Side-chain changes in a minibinder against 2-C-methyl-D-erythritol 2,4-cyclodiphosphate synthase

The target is 2-C-methyl-D-erythritol 2,4-cyclodiphosphate synthase from Malacoplasma iowae, represented by this sequence: MILIGNSTDIHKIIEEKNSWQKLSGMIIKSDYKIVAHSDGDIILHSIIDAILGALGVGDIGEYFSDSDPKNKNINSLTMLQKVISIMHRCGFKINNVDITFISEHIMLANYKFEMRMLLRKILNCNNVSLKATRWEENKLLVQSNCSLILKSI

The starting design is a minibinder of 91 residues: DEDEDGNLLFEKELKNGSTVYAFEEDGRLAVVVVIDYDEFQRFVDEDDDEEFAEFLEEVASGLREAGVSEEEIRKAIERLKEAYESMKRRR

The two are predicted to dock like this:
């Protein structure tokens, strides 16, 4: 059995020189910061949401509500590990993952190889694509799209 | 027969809960340090420069043991130093 998941995560960014951004489980240097209530790892969030969508069990906000004190300061890697556990209990594993990150100001080019290697390890899947592209306009937004296939164990 | 971790050269969990990975694909090396957020934040909150320096030495030692070049070790250490100093300023 094959399940298909898809997700989009969009956030505003603000200029903050010599700042940090957590993306794909890595901390990268950036002159822009993603405006978020969480750690702002929209790449991991899009993967989490796509898995939940493929399973048909809801979305990231339903599982990791900001109002639940158990979710206070939970990092996105921990959230992903919990969702992977749910996926395994449902009898599925990740077949392949395709991610597109869209940003005019936060550039992944120097990190994409490391990010892909880490994702392959944490997802236990070799077929991981991480693509980066630009808005082609001066937009203060970032977006992560994730499409994935789950396969029965 | 195992699922493929064939790109993974080295994985070491450090005493503070962070994990160092080294990956290789087609002659290209990737070194990644996944930081235990709570522990790294604790170094920053306590302004514990000595304990942070010990953490950096543990990372460098693990990477050296894995055969990572001194140039790549230096790059990884510099990223961690910049992160620590930036987080201290935002405190």
């Amino acid at each position: 059995m094959i399940l298909i998941g898809n997700s989009t995560d969009i956030h505003k960014i603000i200029e903050e020189k010599n700042s940090w951004q957590k993306l794909s489980g890595m901390i990268i240097k950036s002159d822009y910061k993603i405006v978020a209530h969480s750690d702002g790892d929209i790449i991991l969030h899009s993967i989490i949401d796509a898995i939940l969508g493929a399973l048909g069990v809801g979305d990231i906000g339903e599982y990791f509500s900001d109002s639940d004190p158990k979710n206070k300061n939970i990092n996105s890697l921990t959230m992903l590990q919990k969702v992977i556990s749910i996926m395994h209990r449902c009898g599925f594993k990740i077949n392949n993952v395709d991610i597109t990150f869209i940003s005019e100001h936060i550039m992944l080019a120097n990190y994409k190889f490391e990010m892909r290697m880490l994702l392959r390890k944490i997802l236990n899947c070799n077929n991981v694509s991480l693509k980066a592209t630009r808005w082609e306009e001066n937009k203060l937004l970032v977006q992560s799209n994730c499409s994935l296939i789950l396969k029965s164990i | 027969d195992e699922d493929e971790d064939g790109n993974l050269l080295f994985e070491k969990e450090l005493k503070n809960g962070s994990t160092v990975y080294a990956f290789e694909e087609d002659g290209r090396l990737a070194v990644v340090v996944v930081i235990d957020y709570d522990e790294f934040q604790r170094f920053v909150d306590e302004d514990d420069d000595e304990e942070f320096a010990e953490f950096l030495e543990e990372v460098a030692s693990g990477l050296r043991e894995a055969g990572v070049s001194e140039e790549e070790i230096r790059k990884a250490i510099e990223r961690l130093k910049e992160a620590y100093e930036s987080m201290k300023r935002r405190r």

The site centres on a helical stretch of the target, where the hydrophobic F113, M117 and L118 lie among the charged E114, R116, R120 and K121. The binder covers it with strand residues Y21, F23, E25, R28, A30, V32 and V34, while its third helix meets a second patch around target N18 and W20. All structures and binding effects described here come from computation rather than experiment. Each variant is made from, and compared with, the best design so far, called the reference.

The first change, A30H, falls on the binder's third strand, where alanine rests against target F113 and E114. The binder with A30H is predicted to be far weaker than the reference, and the change is dropped. No reliable bound arrangement emerges, which suggests that the imidazole ring cannot fit in the space the methyl group occupies.

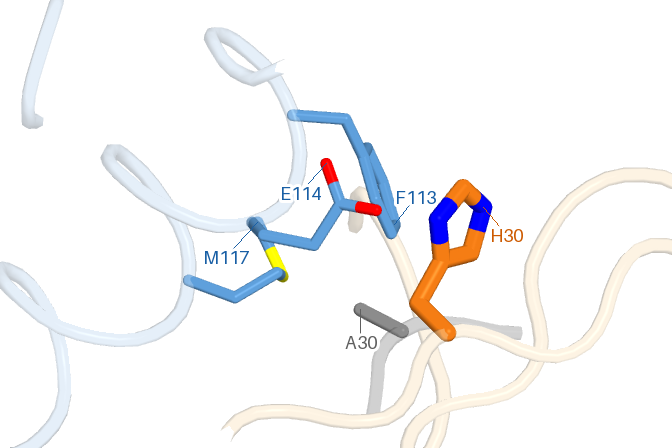
A30H beside target F113, E114 and M117, with the old side chain in gray, the new one in orange and target residues in blue. Each close-up shows one of several predicted models, with close polar atoms joined by dashes; the text goes by what most predictions agree on, which may be fewer bonds.

D3Y replaces an aspartate in the binder's N-terminal loop that has no lasting contact with the target. Placed in the reference, it shifts predicted binding favorably and is carried forward. The tyrosine lies against target R120, K121, N124 and C125, and its broad ring probably covers the aliphatic parts of the two basic side chains. Elsewhere, binder Y37 gains a hydrogen bond to target K33, and binder F40 and R90 meet target I27 and S19, respectively.

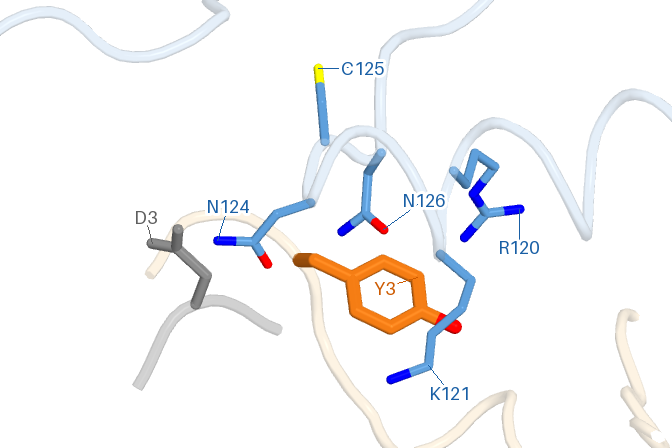
D3Y with target R120, K121, N124, C125 and N126, the old binder superimposed on the new pose.

S86H alters a serine in the binder's third helix that touches target N18. Predicted affinity stays about level, so serine remains. The histidine contacts target N18, S19 and K29 and hydrogen bonds to the backbone of target S19 and S30, while binder R90 loses its contact with S19. The added polar contacts may only repay the cost of displacing water.

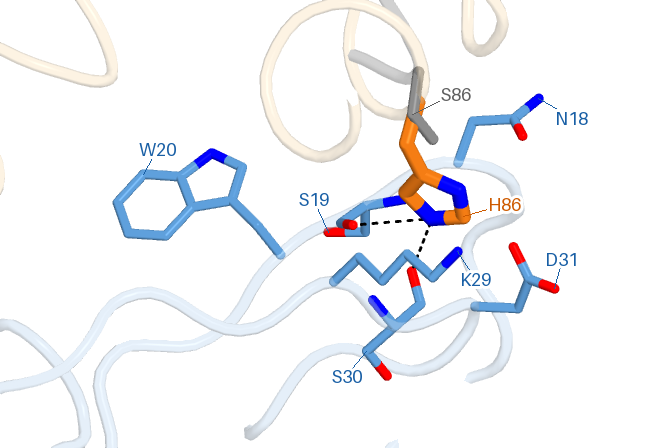
S86H among target N18, S19, W20, K29 and S30.

D36N removes the charge from a binder loop residue that only grazes target I27 and N75. Computed affinity goes up, and this variant becomes the reference. The asparagine has no persistent partner, but binder S86 now meets target W20, and binder R89 and R90 hydrogen bond to the target's N18 backbone and S19, respectively. The recently gained contacts of binder Y37 with target K33 and binder F40 with target I27 disappear. The benefit seems indirect, perhaps through better seating of the third helix.

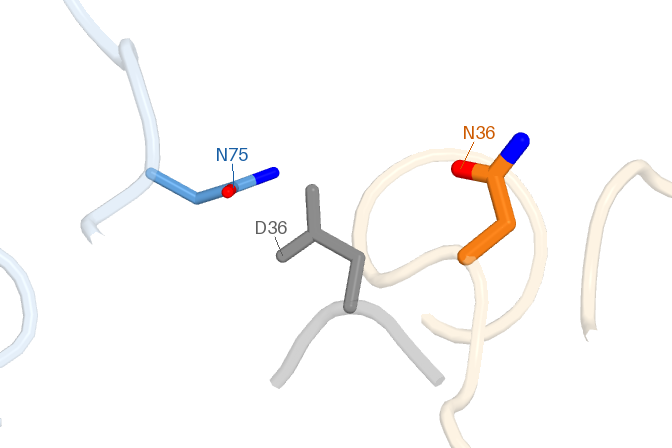
D36N near target N75.

Y37W enlarges an aromatic residue in the binder's first helix that leans on target W20. With Y37W, the modelled hold on the target tightens, and the change is kept. The tryptophan lies against target K22 and I27, where its larger ring plausibly buries more nonpolar surface. Binder E82 and A83 take over contact with target W20 from binder S86 and M87.

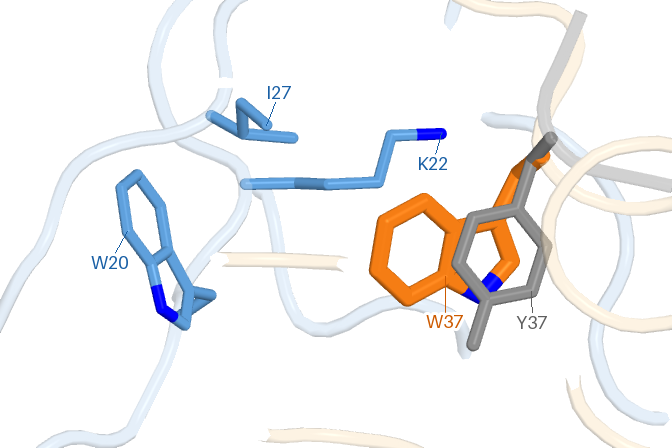
Y37W with target W20, K22 and I27.

Y3L puts an aliphatic side chain in place of the binder's loop tyrosine, which now rests on target R120 and K121. The resulting binder is expected to be far weaker than the reference, so tyrosine stays. Leucine touches target N126 instead, and binder S86 and R90 lose their hydrogen bonds to the target's N18 backbone. Hydrophobicity alone appears insufficient here, and the reach and flat face of tyrosine probably matter.

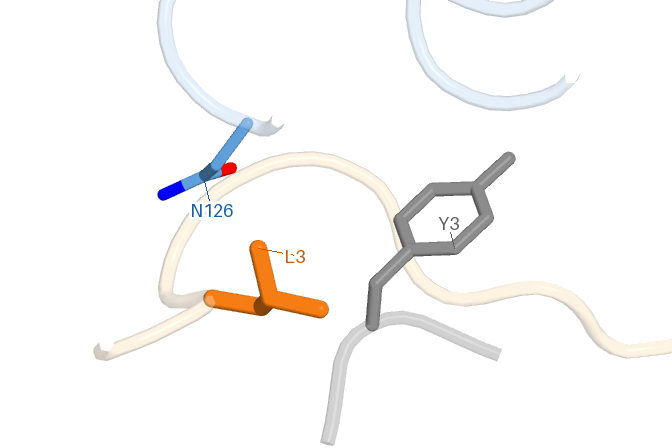
Y3L beside target N126, the old binder superimposed on the new pose.

A30G removes the binder's methyl group from its place against target F113 and E114. Introduced into the reference, it shifts predicted binding unfavorably and is discarded. Glycine scarcely reaches either residue, and binder E25 loses contact with target M117. The likely costs are an unfilled space and a more flexible strand.

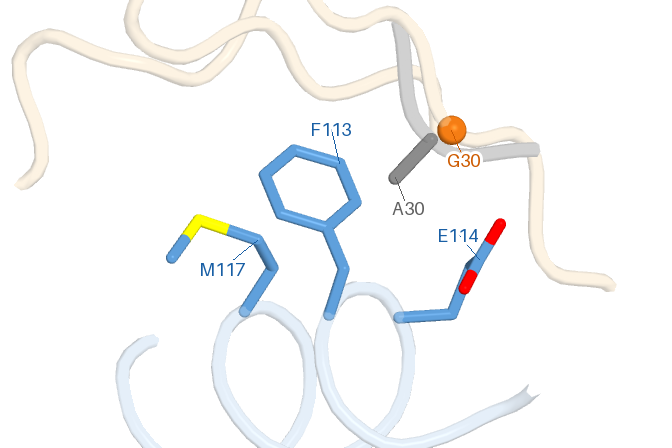
A30G facing target F113, E114 and M117.

Y21H changes a tyrosine on the binder's second strand that covers target L118 and K121. The variant shows a large loss of predicted affinity and is not retained. Histidine still touches K121 but no longer L118, suggesting that a smaller, more polar ring leaves an important hydrophobic surface poorly covered.

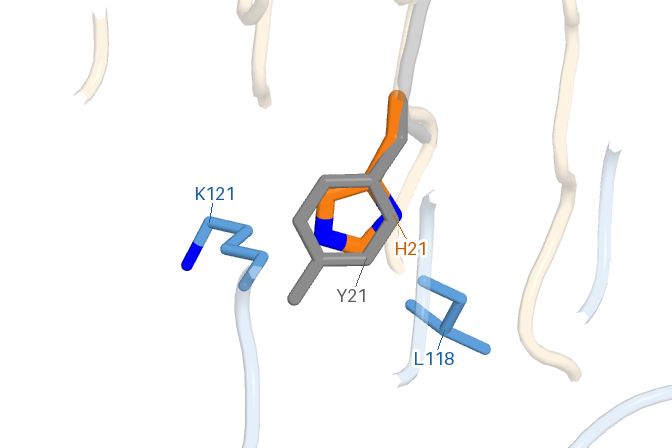
Y21H with target L118 and K121.

E2S shortens and neutralizes a residue of the binder's N-terminal loop that has no stable target partner. Computed affinity is essentially flat, and the reference stands. The serine only brushes target N126, consistent with a side chain that contributes little in either form.

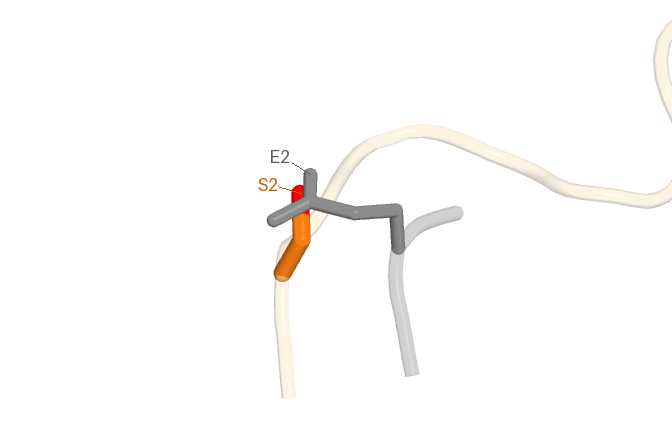
E2S, with no target residue close enough to be drawn.

E4Q replaces another glutamate in that loop, also without regular target contact, by its amide. With E4Q, the predicted hold on the target is about the same, and glutamate is retained. The glutamine makes only glancing contact with target N126, so this charge seems to matter little.

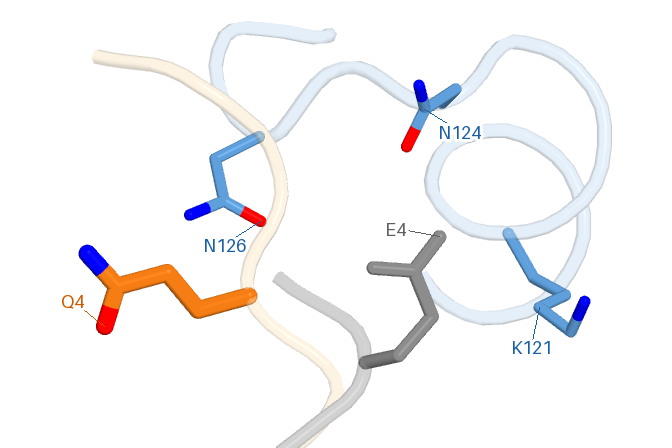
E4Q near target K121, N124 and N126.

E4L and R28K are made together, the first at that same loop position and the second where the binder's third strand touches target F113. The binder carrying both is predicted to be weaker than the reference, and neither is kept. Leucine just reaches target N126 and lysine preserves the F113 contact, while binder R90 loses its hydrogen bond to the target's N18 backbone and its packing against target S19. The local contacts do not explain the loss, which cannot be assigned to either change.

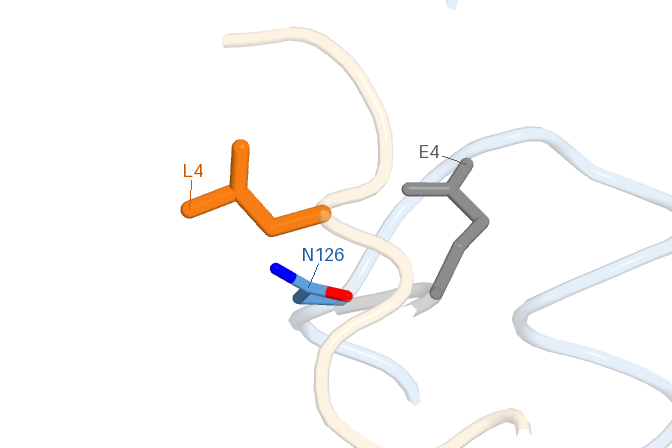
E4L beside target N126, the old binder superimposed on the new pose.

D1N and M87F pair a change at the binder's first residue, which skims target N126, with one at a third-helix methionine that lacks a steady contact. Placed in the reference, they leave predicted binding about where it was and are not adopted. The asparagine hydrogen bonds to target N95 and N127 and, backbone to backbone, to N126, while the phenylalanine meets target W20. Losses elsewhere, including the bond from binder S86 to the target's N18 backbone, may offset these additions.

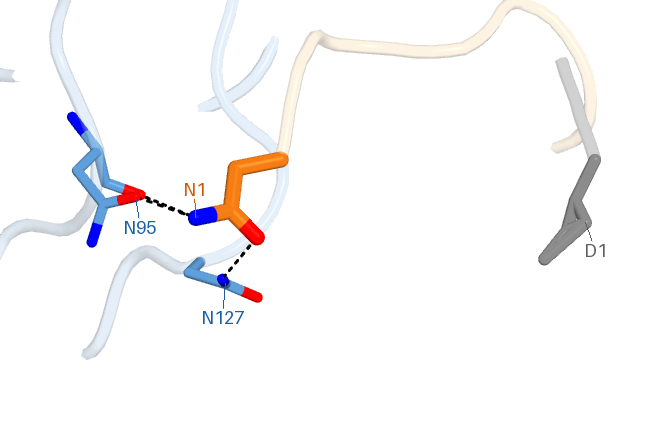
D1N with target N95 and N127, the old binder superimposed on the new pose.

N7H exchanges a binder loop asparagine that hydrogen bonds to target R120. The result is near parity in predicted affinity, and asparagine stays. Histidine bonds to the same arginine, presumably because a ring nitrogen can accept a hydrogen bond much as the amide oxygen does.

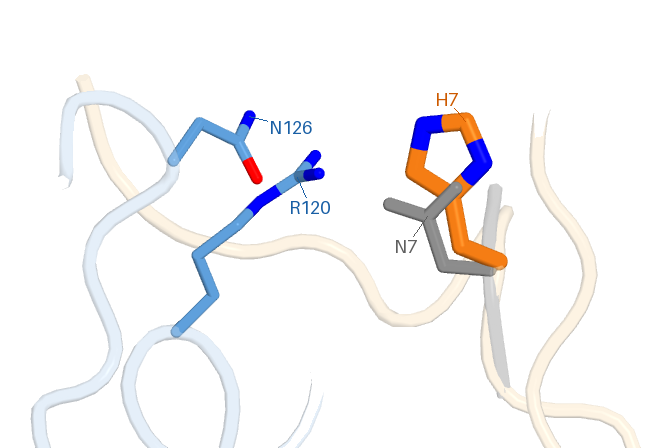
N7H with target R120 and N126.

A30R introduces a long, positive side chain where the binder's alanine meets target F113 and E114. Computed affinity falls sharply, and the reference is unchanged. Although arginine could in principle pair with E114, the variant has no dependable bound pose. Taken with the histidine and glycine results, this points to a tight space that suits a methyl group.

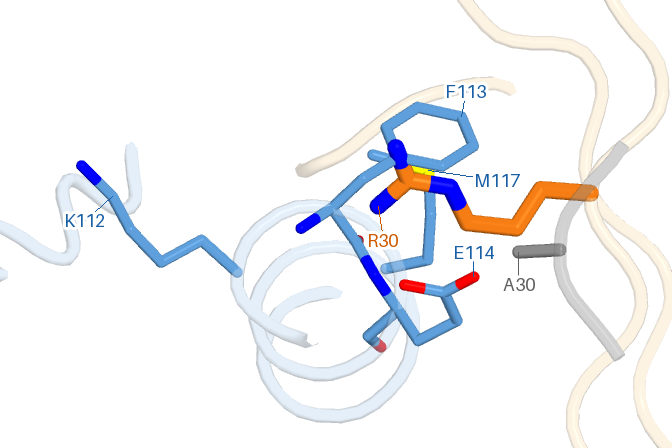
A30R with target K112, F113, E114 and M117, the variant superimposed on the earlier design's pose.

S86Y replaces the binder's third-helix serine, which at this stage hydrogen bonds to the backbone of target N18. With S86Y, the modelled hold loosens, and the change is set aside. Tyrosine gives up that bond for one to target E16 and lies against target E16 and K33, while binder R90 stops packing against E16. Since histidine is tolerated in an earlier reference, the difficulty may be the longer ring's intrusion on neighbouring contacts.

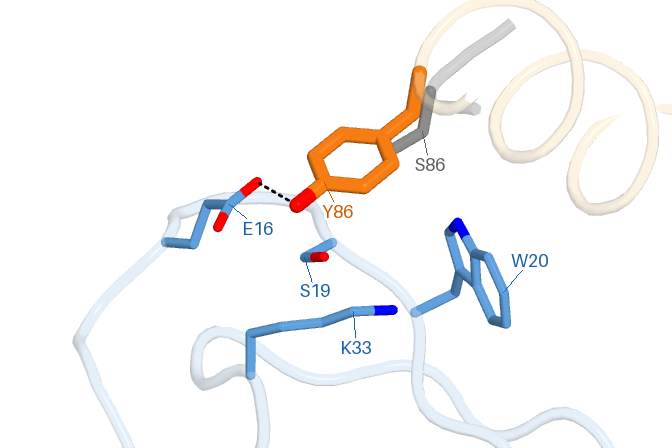
S86Y with target E16, S19, W20 and K33, the old binder superimposed on the new pose.

I35L and R90H are introduced together. Binder I35, in a loop, contacts target I27, while R90, in the third helix, lies against target E16 and S19, forms a salt bridge with E16 and hydrogen bonds to the backbone of target K17 and N18. This binder is predicted to be stronger than the reference and replaces it. Leucine only grazes I27, and histidine keeps the arginine's contacts apart from the salt bridge. Binder W37, A83 and S86 gain contacts with target W20, I27 and S19, respectively, as binder E82 and A83 leave W20. This repacking may explain the gain, but neither change can be credited alone.

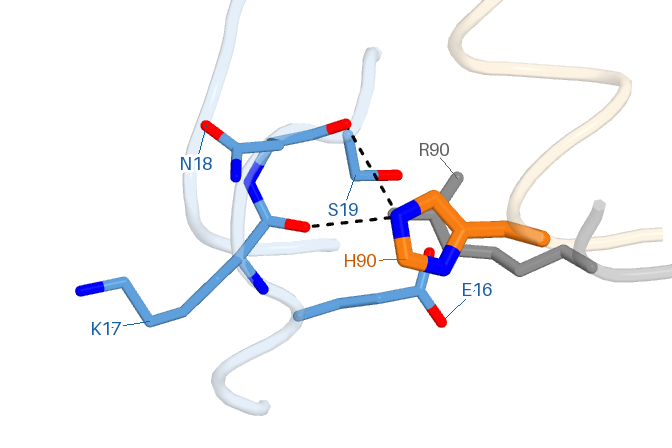
R90H with target E16, K17, N18 and S19.

M87F is now made by itself, at a binder methionine that touches target W20 in the new reference. It leaves predicted binding much as it was, and methionine remains. Phenylalanine also meets W20, as do binder R79 and E82, but binder W37 loses contact with target W20 and I27. Contacts appear to be redistributed without net benefit.

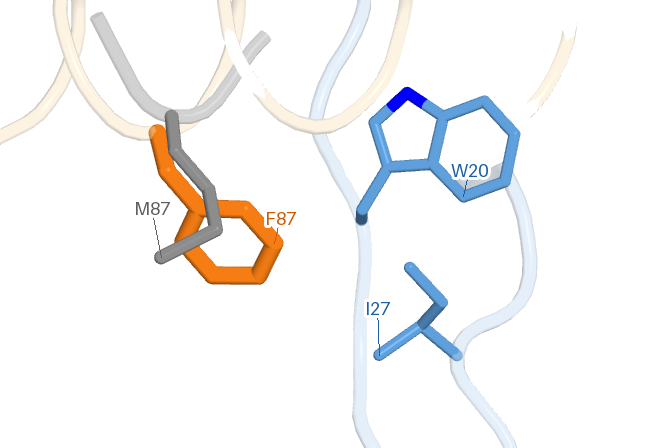
M87F beside target W20 and I27.

The best design overall carries D3Y, I35L, D36N, Y37W and R90H. It is predicted to bind far better than the starting design, and its interface is modelled with confidence.

Its sequence is: DEYEDGNLLFEKELKNGSTVYAFEEDGRLAVVVVLNWDEFQRFVDEDDDEEFAEFLEEVASGLREAGVSEEEIRKAIERLKEAYESMKRHR

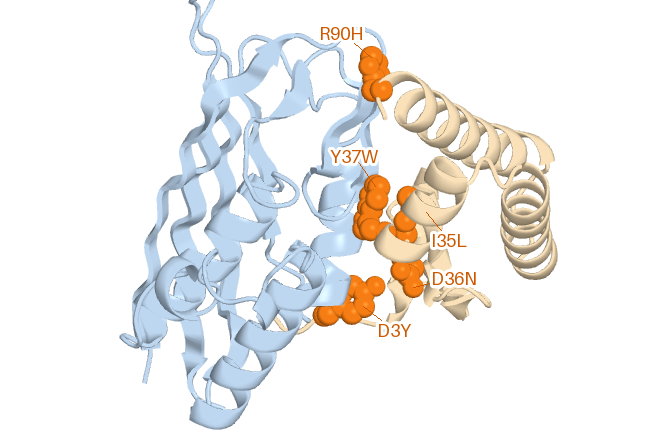
The final complex, with the target in pale blue, the binder in pale orange and side chains that differ from the start as orange spheres.

Against this target, the predictions favor a closely fitting, largely nonpolar sheet over target F113, M117 and L118. On the binder, that means tyrosine over histidine at 21 and alanine at 30, where both bulky residues and glycine are best avoided. Binder F23, V32 and V34 complete the face, and binder E11 and E25 form salt bridges to the target's basic residues, although none of these five is varied. Beside the sheet, binder position 3 does best with an aromatic ring over target R120 and K121, for which leucine is a poor substitute, and position 7 accepts either asparagine or histidine as a partner for R120.

At the patch around target W20, the predictions favor a binder with tryptophan at 37, neutral asparagine at 36, and leucine at 35 together with histidine at 90. Polar side chains at binder 86, 89 and 90 bond to the target's loop backbone, and tyrosine at 86 is best avoided. Extra contacts from the tip of the binder's N-terminal loop or a phenylalanine at 87 bring no predicted advantage.